The target is the acyl carrier protein of malonate decarboxylase from Neisseria sp. 3986, and the binder is an antibody Fv. All structures and changes in binding described here are computed, and none has been measured.

Target sequence: MERFSFSMPAAGTARRHAAAGCVASGDLEILLEPAAGGCLHITVMSSVNGGRARWRALFERALSDRAVPAGRVEIHDFGATPGVVRLRLAQIFTEAGV

Starting design: VH: DVQLQESGPGLVKPSQSLSLTCTVTGYSIARLRNWNWIRQFPGNELEWMGYIYDDTYIVYNPSLKSRISITRDTSKNQFFLQLNPVTTEDTATYYCARVSSVDAELDYWGQGTLVTVSA VL: DIKMTQSPSLMSASPGEKVTMTCSASSSVTFIYWYQQKPRSSPKPWIYLTSELASGVPARFSGSGSGTSYSLTISSMEAEDAATYYCQQTDGHPYTFGAGTKLEIK

Computed backbone of the complex, before any changes:
Amino acid sequence: MERFSFSMPAAGTARRHAAAGCVASGDLEILLEPAAGGCLHITVMSSVNGGRARWRALFERALSDRAVPAGRVEIHDFGATPGVVRLRLAQIFTEAGV
Amino acid sequence: DVQLQESGPGLVKPSQSLSLTCTVTGYSIARLRNWNWIRQFPGNELEWMGYIYDDTYIVYNPSLKSRISITRDTSKNQFFLQLNPVTTEDTATYYCARVSSVDAELDYWGQGTLVTVSA
Amino acid sequence: DIKMTQSPSLMSASPGEKVTMTCSASSSVTFIYWYQQKPRSSPKPWIYLTSELASGVPARFSGSGSGTSYSLTISSMEAEDAATYYCQQTDGHPYTFGAGTKLEIK
């Protein structure tokens, strides 16, 4: 299992805790906790090998042109495709009030 | 390639206003990033002064909040620092810097401009 | 304000020596950043997110730590590594830097 960390500049703070996705093959679980501090900290725990660069490119494409809230995000990945990751990220931010 | 360059007067009198410009090439400042001002005092201490994210979200160091303004002009691809009033304790090298989108490091810095505050 | 304390403020190392410098935070932080600065130059990103090397940084550098205690290590000192190293936190505003560790070659 691989573990990677990221930190993105943020604007404002998530309004509430949120969760999306599930623990299942080809999916992922995302948890979001609001926090102060001006950054969104992302931790990824992946059951498949793919390396940090793959996740970095995914977050850059999915998140760099939108405002994200300050907070902590934990992603538990069970082999999700980029499309599933994008879907769950969109869900988590909607659930958090962003 | 992304480049940042500071410009402005190198000498300012106490009680006056310090104004600096950061000119950015190779990247649009209209994209969502933290565009920072950081200064380094003669003893080499670094102080983060603040950043502009967009025209509605700007964050200042609380120690400077009554004196600092950060703005931008996206049509010129520039962002600005204004510090008013200044004292001799504001003598420092001033840097502008960009934050990386997915690692939050200050990935590009200007070369710095020395500002001396002296009567 | 989260205070970042670096130790030592000044150190020397001979070529080939292992170098370790430390950065303490006054309260727990999630990540720290390291910047290298040489005379008459702006700081350069060196290590981000505690342990990730910035582009172009030699593999002899490493970063580690968690909570309030962090370190930068050079496995084998080279002359070009002589510089001042600053740590930084971004967990809370204001963002704060350590006072720096000046590393000299012997």

The site combines strand residues (S5 to P9, C39, H41), a helical face (R52, R56, F59, E60, L63) and loops around A10, G38 and S64 to V68. Numbering runs sequentially along each chain. Antibody residues are marked heavy or light, and unmarked residues belong to the target. Each candidate is compared with the reference, the best design so far.

## Candidate 1

Problem: Heavy L32 in CDR-H1 rests against R66. What does heavy L32→G do?

Solution: Predicted affinity holds steady. Glycine only grazes S64, so the leucine contact appears dispensable.

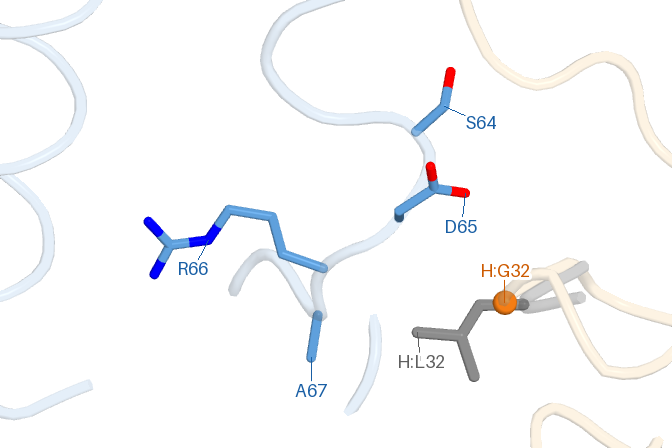
Heavy L32→G near S64 to A67, with the old side chain gray, the new one orange and target residues blue. The close-ups each come from a single predicted structure, whose polar contacts are dashed; a bond that most other predictions lack is treated as absent in the text.

## Candidate 2

Problem: Light L49 in CDR-L2 lies against F6. How does light L49→V fare?

Solution: It comes out level in the prediction. Valine merely brushes S5 and R52, suggesting that the packing on F6 adds little.

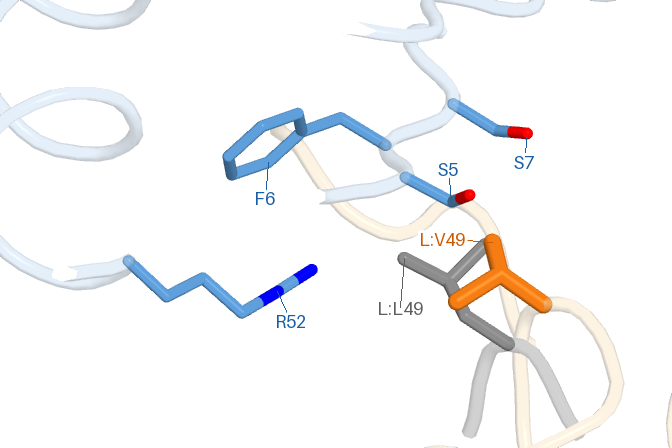
Light L49→V beside S5, F6, S7 and R52.

## Candidate 3

Problem: Heavy Y57 touches A11 and hydrogen-bonds to the G12 backbone, heavy V99 covers P9, and heavy V102 meets R56, F59 and E60. What follows from heavy Y57→F, V99→F and V102→A?

Solution: Together they are predicted to destabilize the complex. Heavy F57 lacks the hydroxyl for the G12 bond, heavy F99 still covers P9, and heavy A102 loses F59 and E60. Either loss could contribute, but no edit is isolated.

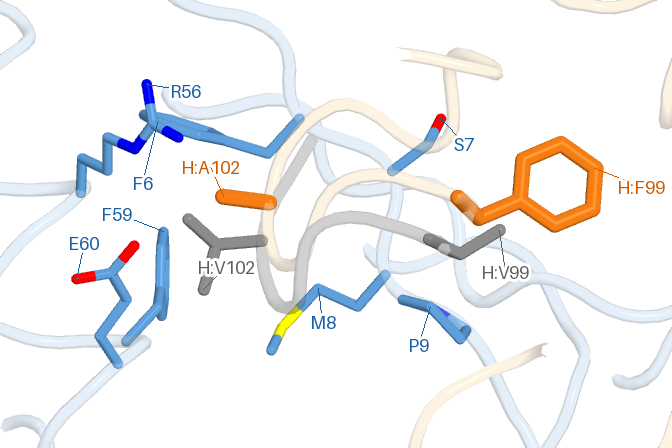
Heavy V102→A and V99→F near P9, R56, F59 and E60.

## Candidate 4

Problem: Heavy V102 in CDR-H3 packs against the helix while its backbone pairs with S7. What about heavy V102→I?

Solution: The prediction hardly moves. Isoleucine keeps those contacts and also reaches F6 and M8, so the extra carbon seems to fit without helping.

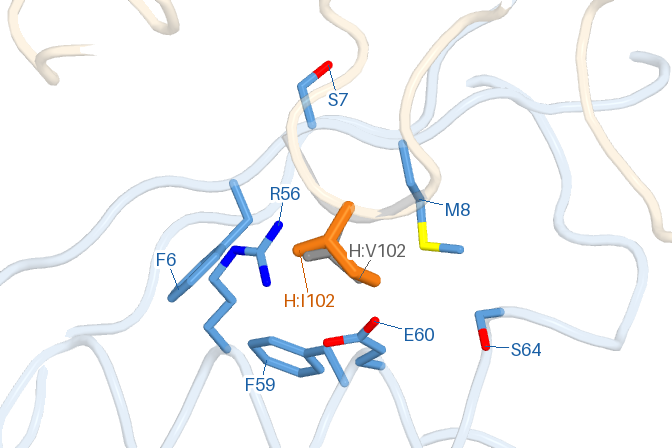
Heavy V102→I among F6, M8, R56, F59 and E60.

## Candidate 5

Problem: Heavy N34 in CDR-H1 only skims P9. What happens with heavy N34→H?

Solution: Predicted affinity increases, and this becomes the reference. Histidine packs against P9 and hydrogen-bonds to the A10 backbone, a pairing that probably suits a flat ring with polar nitrogens. Backbone bonds also appear from heavy Y53 to A67 and from light D91 to G38.

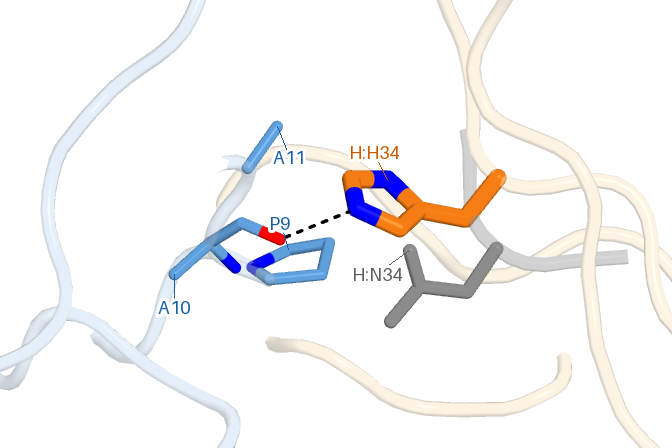
Heavy N34→H beside P9, A10 and A11.

## Candidate 6

Problem: Light D91 in CDR-L3 pairs with G38, backbone to backbone. Does light D91→G matter?

Solution: The two designs tie in the prediction. Glycine loses that bond and stays loosely near A36 to G38, so neither bond nor carboxylate seems essential here.

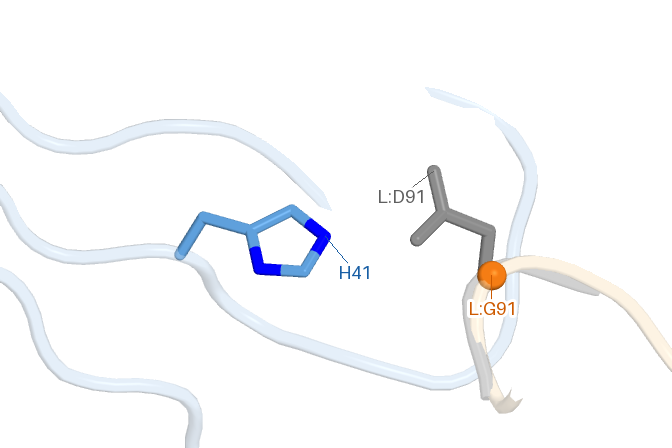
Light D91→G with H41.

## Candidate 7

Problem: Heavy A104 packs against S7 and bonds to its backbone, light Y48 in the framework grazes R52, and light L49 touches F6 and S7. How do heavy A104→V, light Y48→F and light L49→F fare?

Solution: This candidate comes out behind in the prediction. Heavy V104 and light F49 touch more of the target, while light F48 still only grazes R52. However, the backbone bond from heavy 104 to S7 disappears, as does that from light D91 to G38. Added bulk may disturb the fit, though the edits cannot be separated.

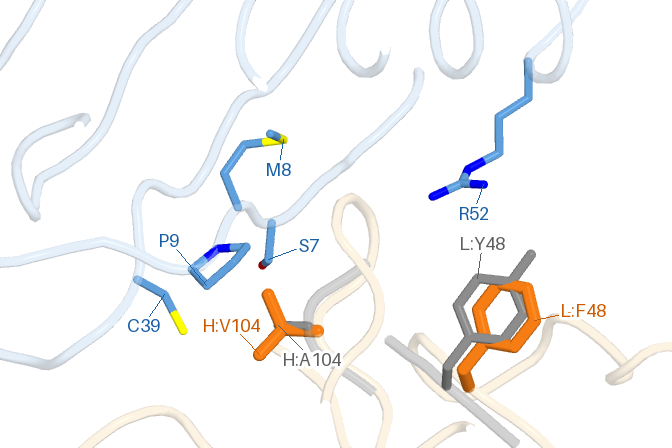
Heavy A104→V and light Y48→F near S7, P9, C39 and R52.

## Candidate 8

Problem: Heavy Y51 brushes A10, heavy S101 hydrogen-bonds to S64, and light Y33 brushes S7. What do heavy Y51→I, heavy S101→M and light Y33→L do?

Solution: Predicted affinity decreases. Methionine trades the hydrogen bond for packing on E60 and S64, and both tyrosine replacements lose steady contact. The rings may support neighboring residues, since heavy Y57 lets go of G12 and light F31 of S5, but the cause is unresolved.

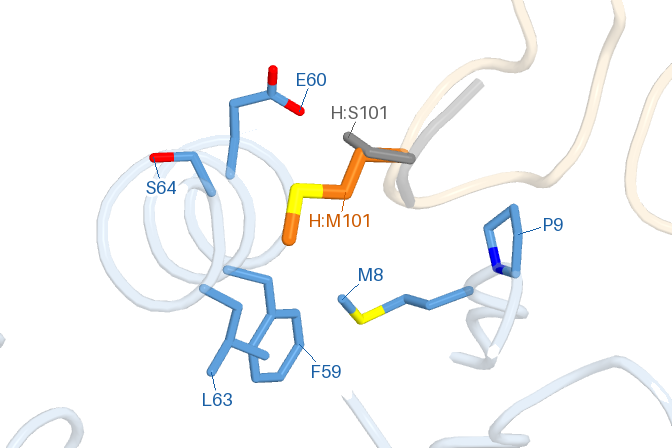
Heavy S101→M near E60, L63 and S64.

## Candidate 9

Problem: Heavy S100 hydrogen-bonds to R56, heavy S101 does so to S64, and light H93 rests on G38. What comes of heavy S100→A, heavy S101→F and light H93→L?

Solution: The trio is predicted to stabilize the complex and is carried forward. Heavy F101 settles among M8, E60, L63, S64 and V68, heavy A100 grazes P9, and light L93 stays on G38. Added nonpolar packing may outweigh the lost hydrogen bonds, but no single edit can claim the gain.

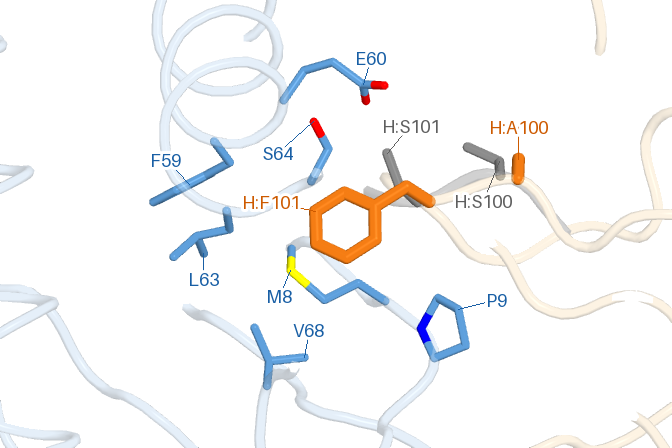
Heavy S101→F and S100→A among M8, P9, E60, L63, S64 and V68.

## Candidate 10

Problem: Light L93 in CDR-L3 covers G38. What is the effect of light L93→N?

Solution: It falls behind in the prediction. Asparagine makes no lasting contact, and light D91 loses its G38 bond. Glycine leaves the target's backbone exposed, and leucine probably covers it better than a short amide can.

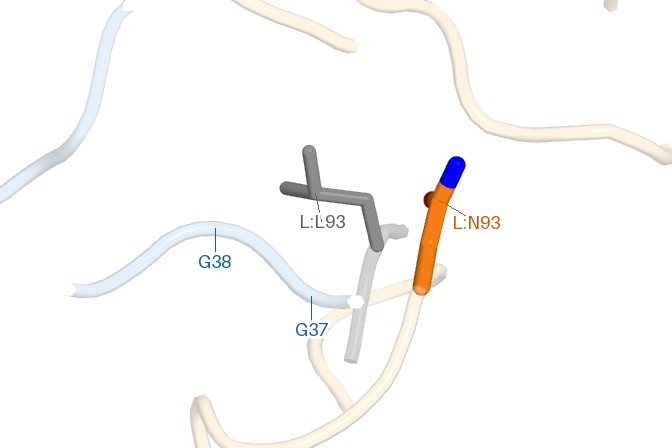
Light L93→N beside G37 and G38.

## Candidate 11

Problem: Light Y95 in CDR-L3 has only glancing contact with P9 and G38. How does light Y95→H compare?

Solution: The edit is predicted to destabilize the complex. Histidine grazes G37, and heavy Y53 loses its bonds to the R66 and A67 backbone. Tyrosine may help position the two chains, as its own contacts explain little.

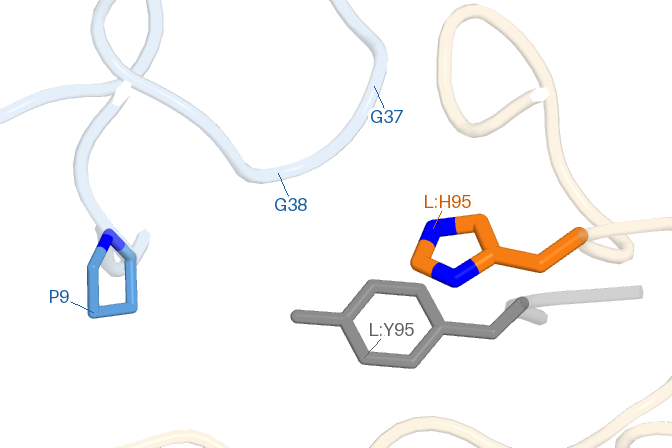
Light Y95→H near P9, G37 and G38.

## Candidate 12

Problem: Heavy L32 now rests on D65, light T90 skims G38 and C39, and light G92 has no steady contact. What about heavy L32→N, light T90→Q and light G92→N?

Solution: Predicted affinity is essentially unchanged. Heavy N32 bonds to the D65 backbone, while light Q90 and N92 add no firm contact. Heavy D103 loses a bond to S7, which may offset any gain.

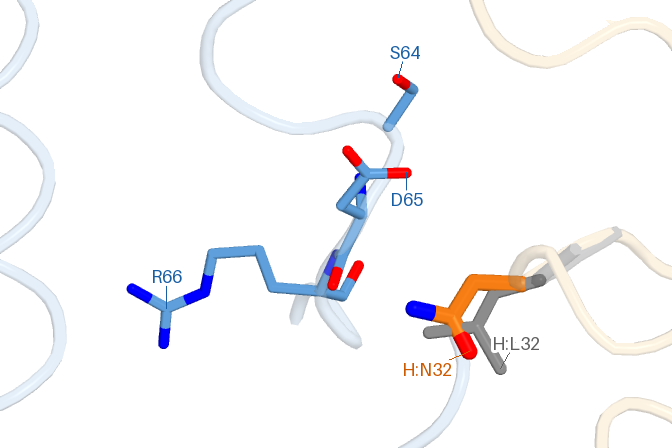
Heavy L32→N beside S64, D65 and R66.

## Candidate 13

Problem: Light L49 now only brushes S5 to S7 and R52. What does light L49→G do?

Solution: The prediction is again about even. Glycine has no steady contact, while light F31 picks up F6. As with valine, the result suggests that leucine carries little here.

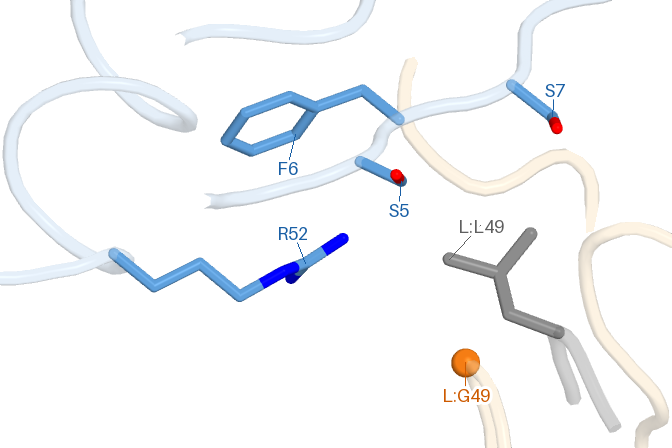
Light L49→G near S5, F6, S7 and R52.

## Candidate 14

Problem: Heavy D103 in CDR-H3 forms salt bridges with R52 and R56 and hydrogen-bonds to the S7 backbone. How does heavy D103→L fare?

Solution: Predicted affinity decreases sharply. Leucine keeps the backbone pairing with S7 and touches R56, but loses both salt bridges and the side-chain hydrogen bond. The arginines evidently favor a negative charge here, and a new bridge from light E52 to R52 does not compensate.

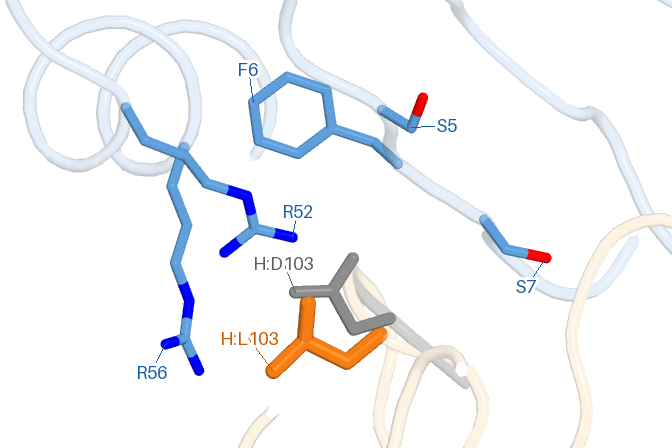
Heavy D103→L beside S7, R52 and R56.

## Candidate 15

Problem: Heavy F101 sits among M8, E60, L63, S64 and V68. What happens on returning to serine with heavy F101→S?

Solution: Neither design leads in the prediction. Serine regains its S64 hydrogen bond, and heavy R31 forms a salt bridge with D65. Polar contacts seem able to replace the packing, so phenylalanine alone is unlikely to explain candidate 9.

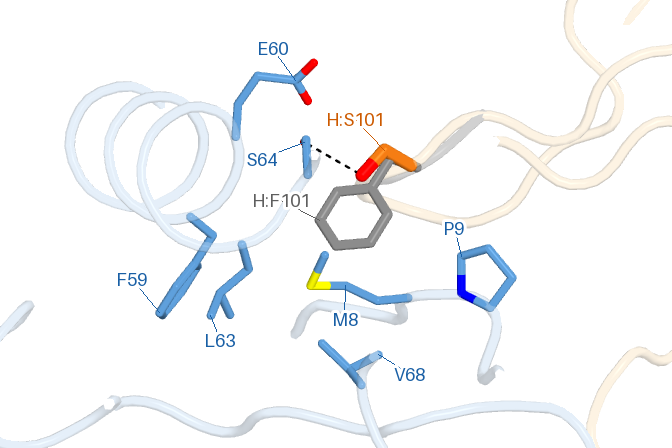
Heavy F101→S among M8, E60, L63, S64 and V68.

## Candidate 16

Problem: Light T90 in CDR-L3 skims G38 and C39. What follows from light T90→N?

Solution: It comes out ahead in the prediction and becomes the reference. Asparagine packs against C39, and light D91 gains a hydrogen bond to H41. The short amide may seat this loop better, whereas the longer glutamine, tried alongside other edits, stayed loose.

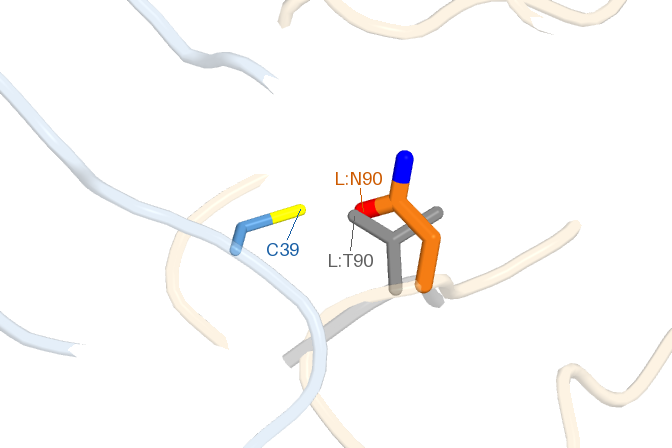
Light T90→N beside C39.

## What the target wants

Candidate 16 is the best overall, far ahead of the start in predicted binding and with a confidently modelled interface. It carries heavy N34→H, S100→A and S101→F, plus light T90→N and H93→L.

Final design: VH: DVQLQESGPGLVKPSQSLSLTCTVTGYSIARLRHWNWIRQFPGNELEWMGYIYDDTYIVYNPSLKSRISITRDTSKNQFFLQLNPVTTEDTATYYCARVAFVDAELDYWGQGTLVTVSA VL: DIKMTQSPSLMSASPGEKVTMTCSASSSVTFIYWYQQKPRSSPKPWIYLTSELASGVPARFSGSGSGTSYSLTISSMEAEDAATYYCQQNDGLPYTFGAGTKLEIK

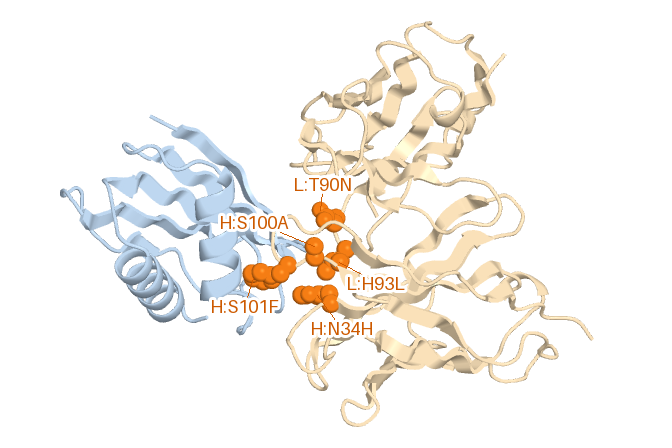
The final complex, with the target pale blue, the binder pale orange and side chains that differ from the start as orange spheres.

The predictions most strongly favor aspartate at heavy 103, facing the arginines while CDR-H3 pairs with the S7 backbone. They also favor histidine at heavy 34 against P9 and A10, asparagine at light 90 against C39, leucine at light 93 over G38, and tyrosine at light 95. Heavy 102 accepts valine or isoleucine, and heavy 101 phenylalanine or serine. Heavy 32, light 49 and light 91 each tolerate glycine.

Above all, the predictions argue against a hydrophobic replacement for heavy D103, and they also disfavor asparagine at light 93 and histidine at light 95. Evidence from combined edits suggests caution about enlarging heavy A104, shrinking heavy V102 or replacing the tyrosines around the site.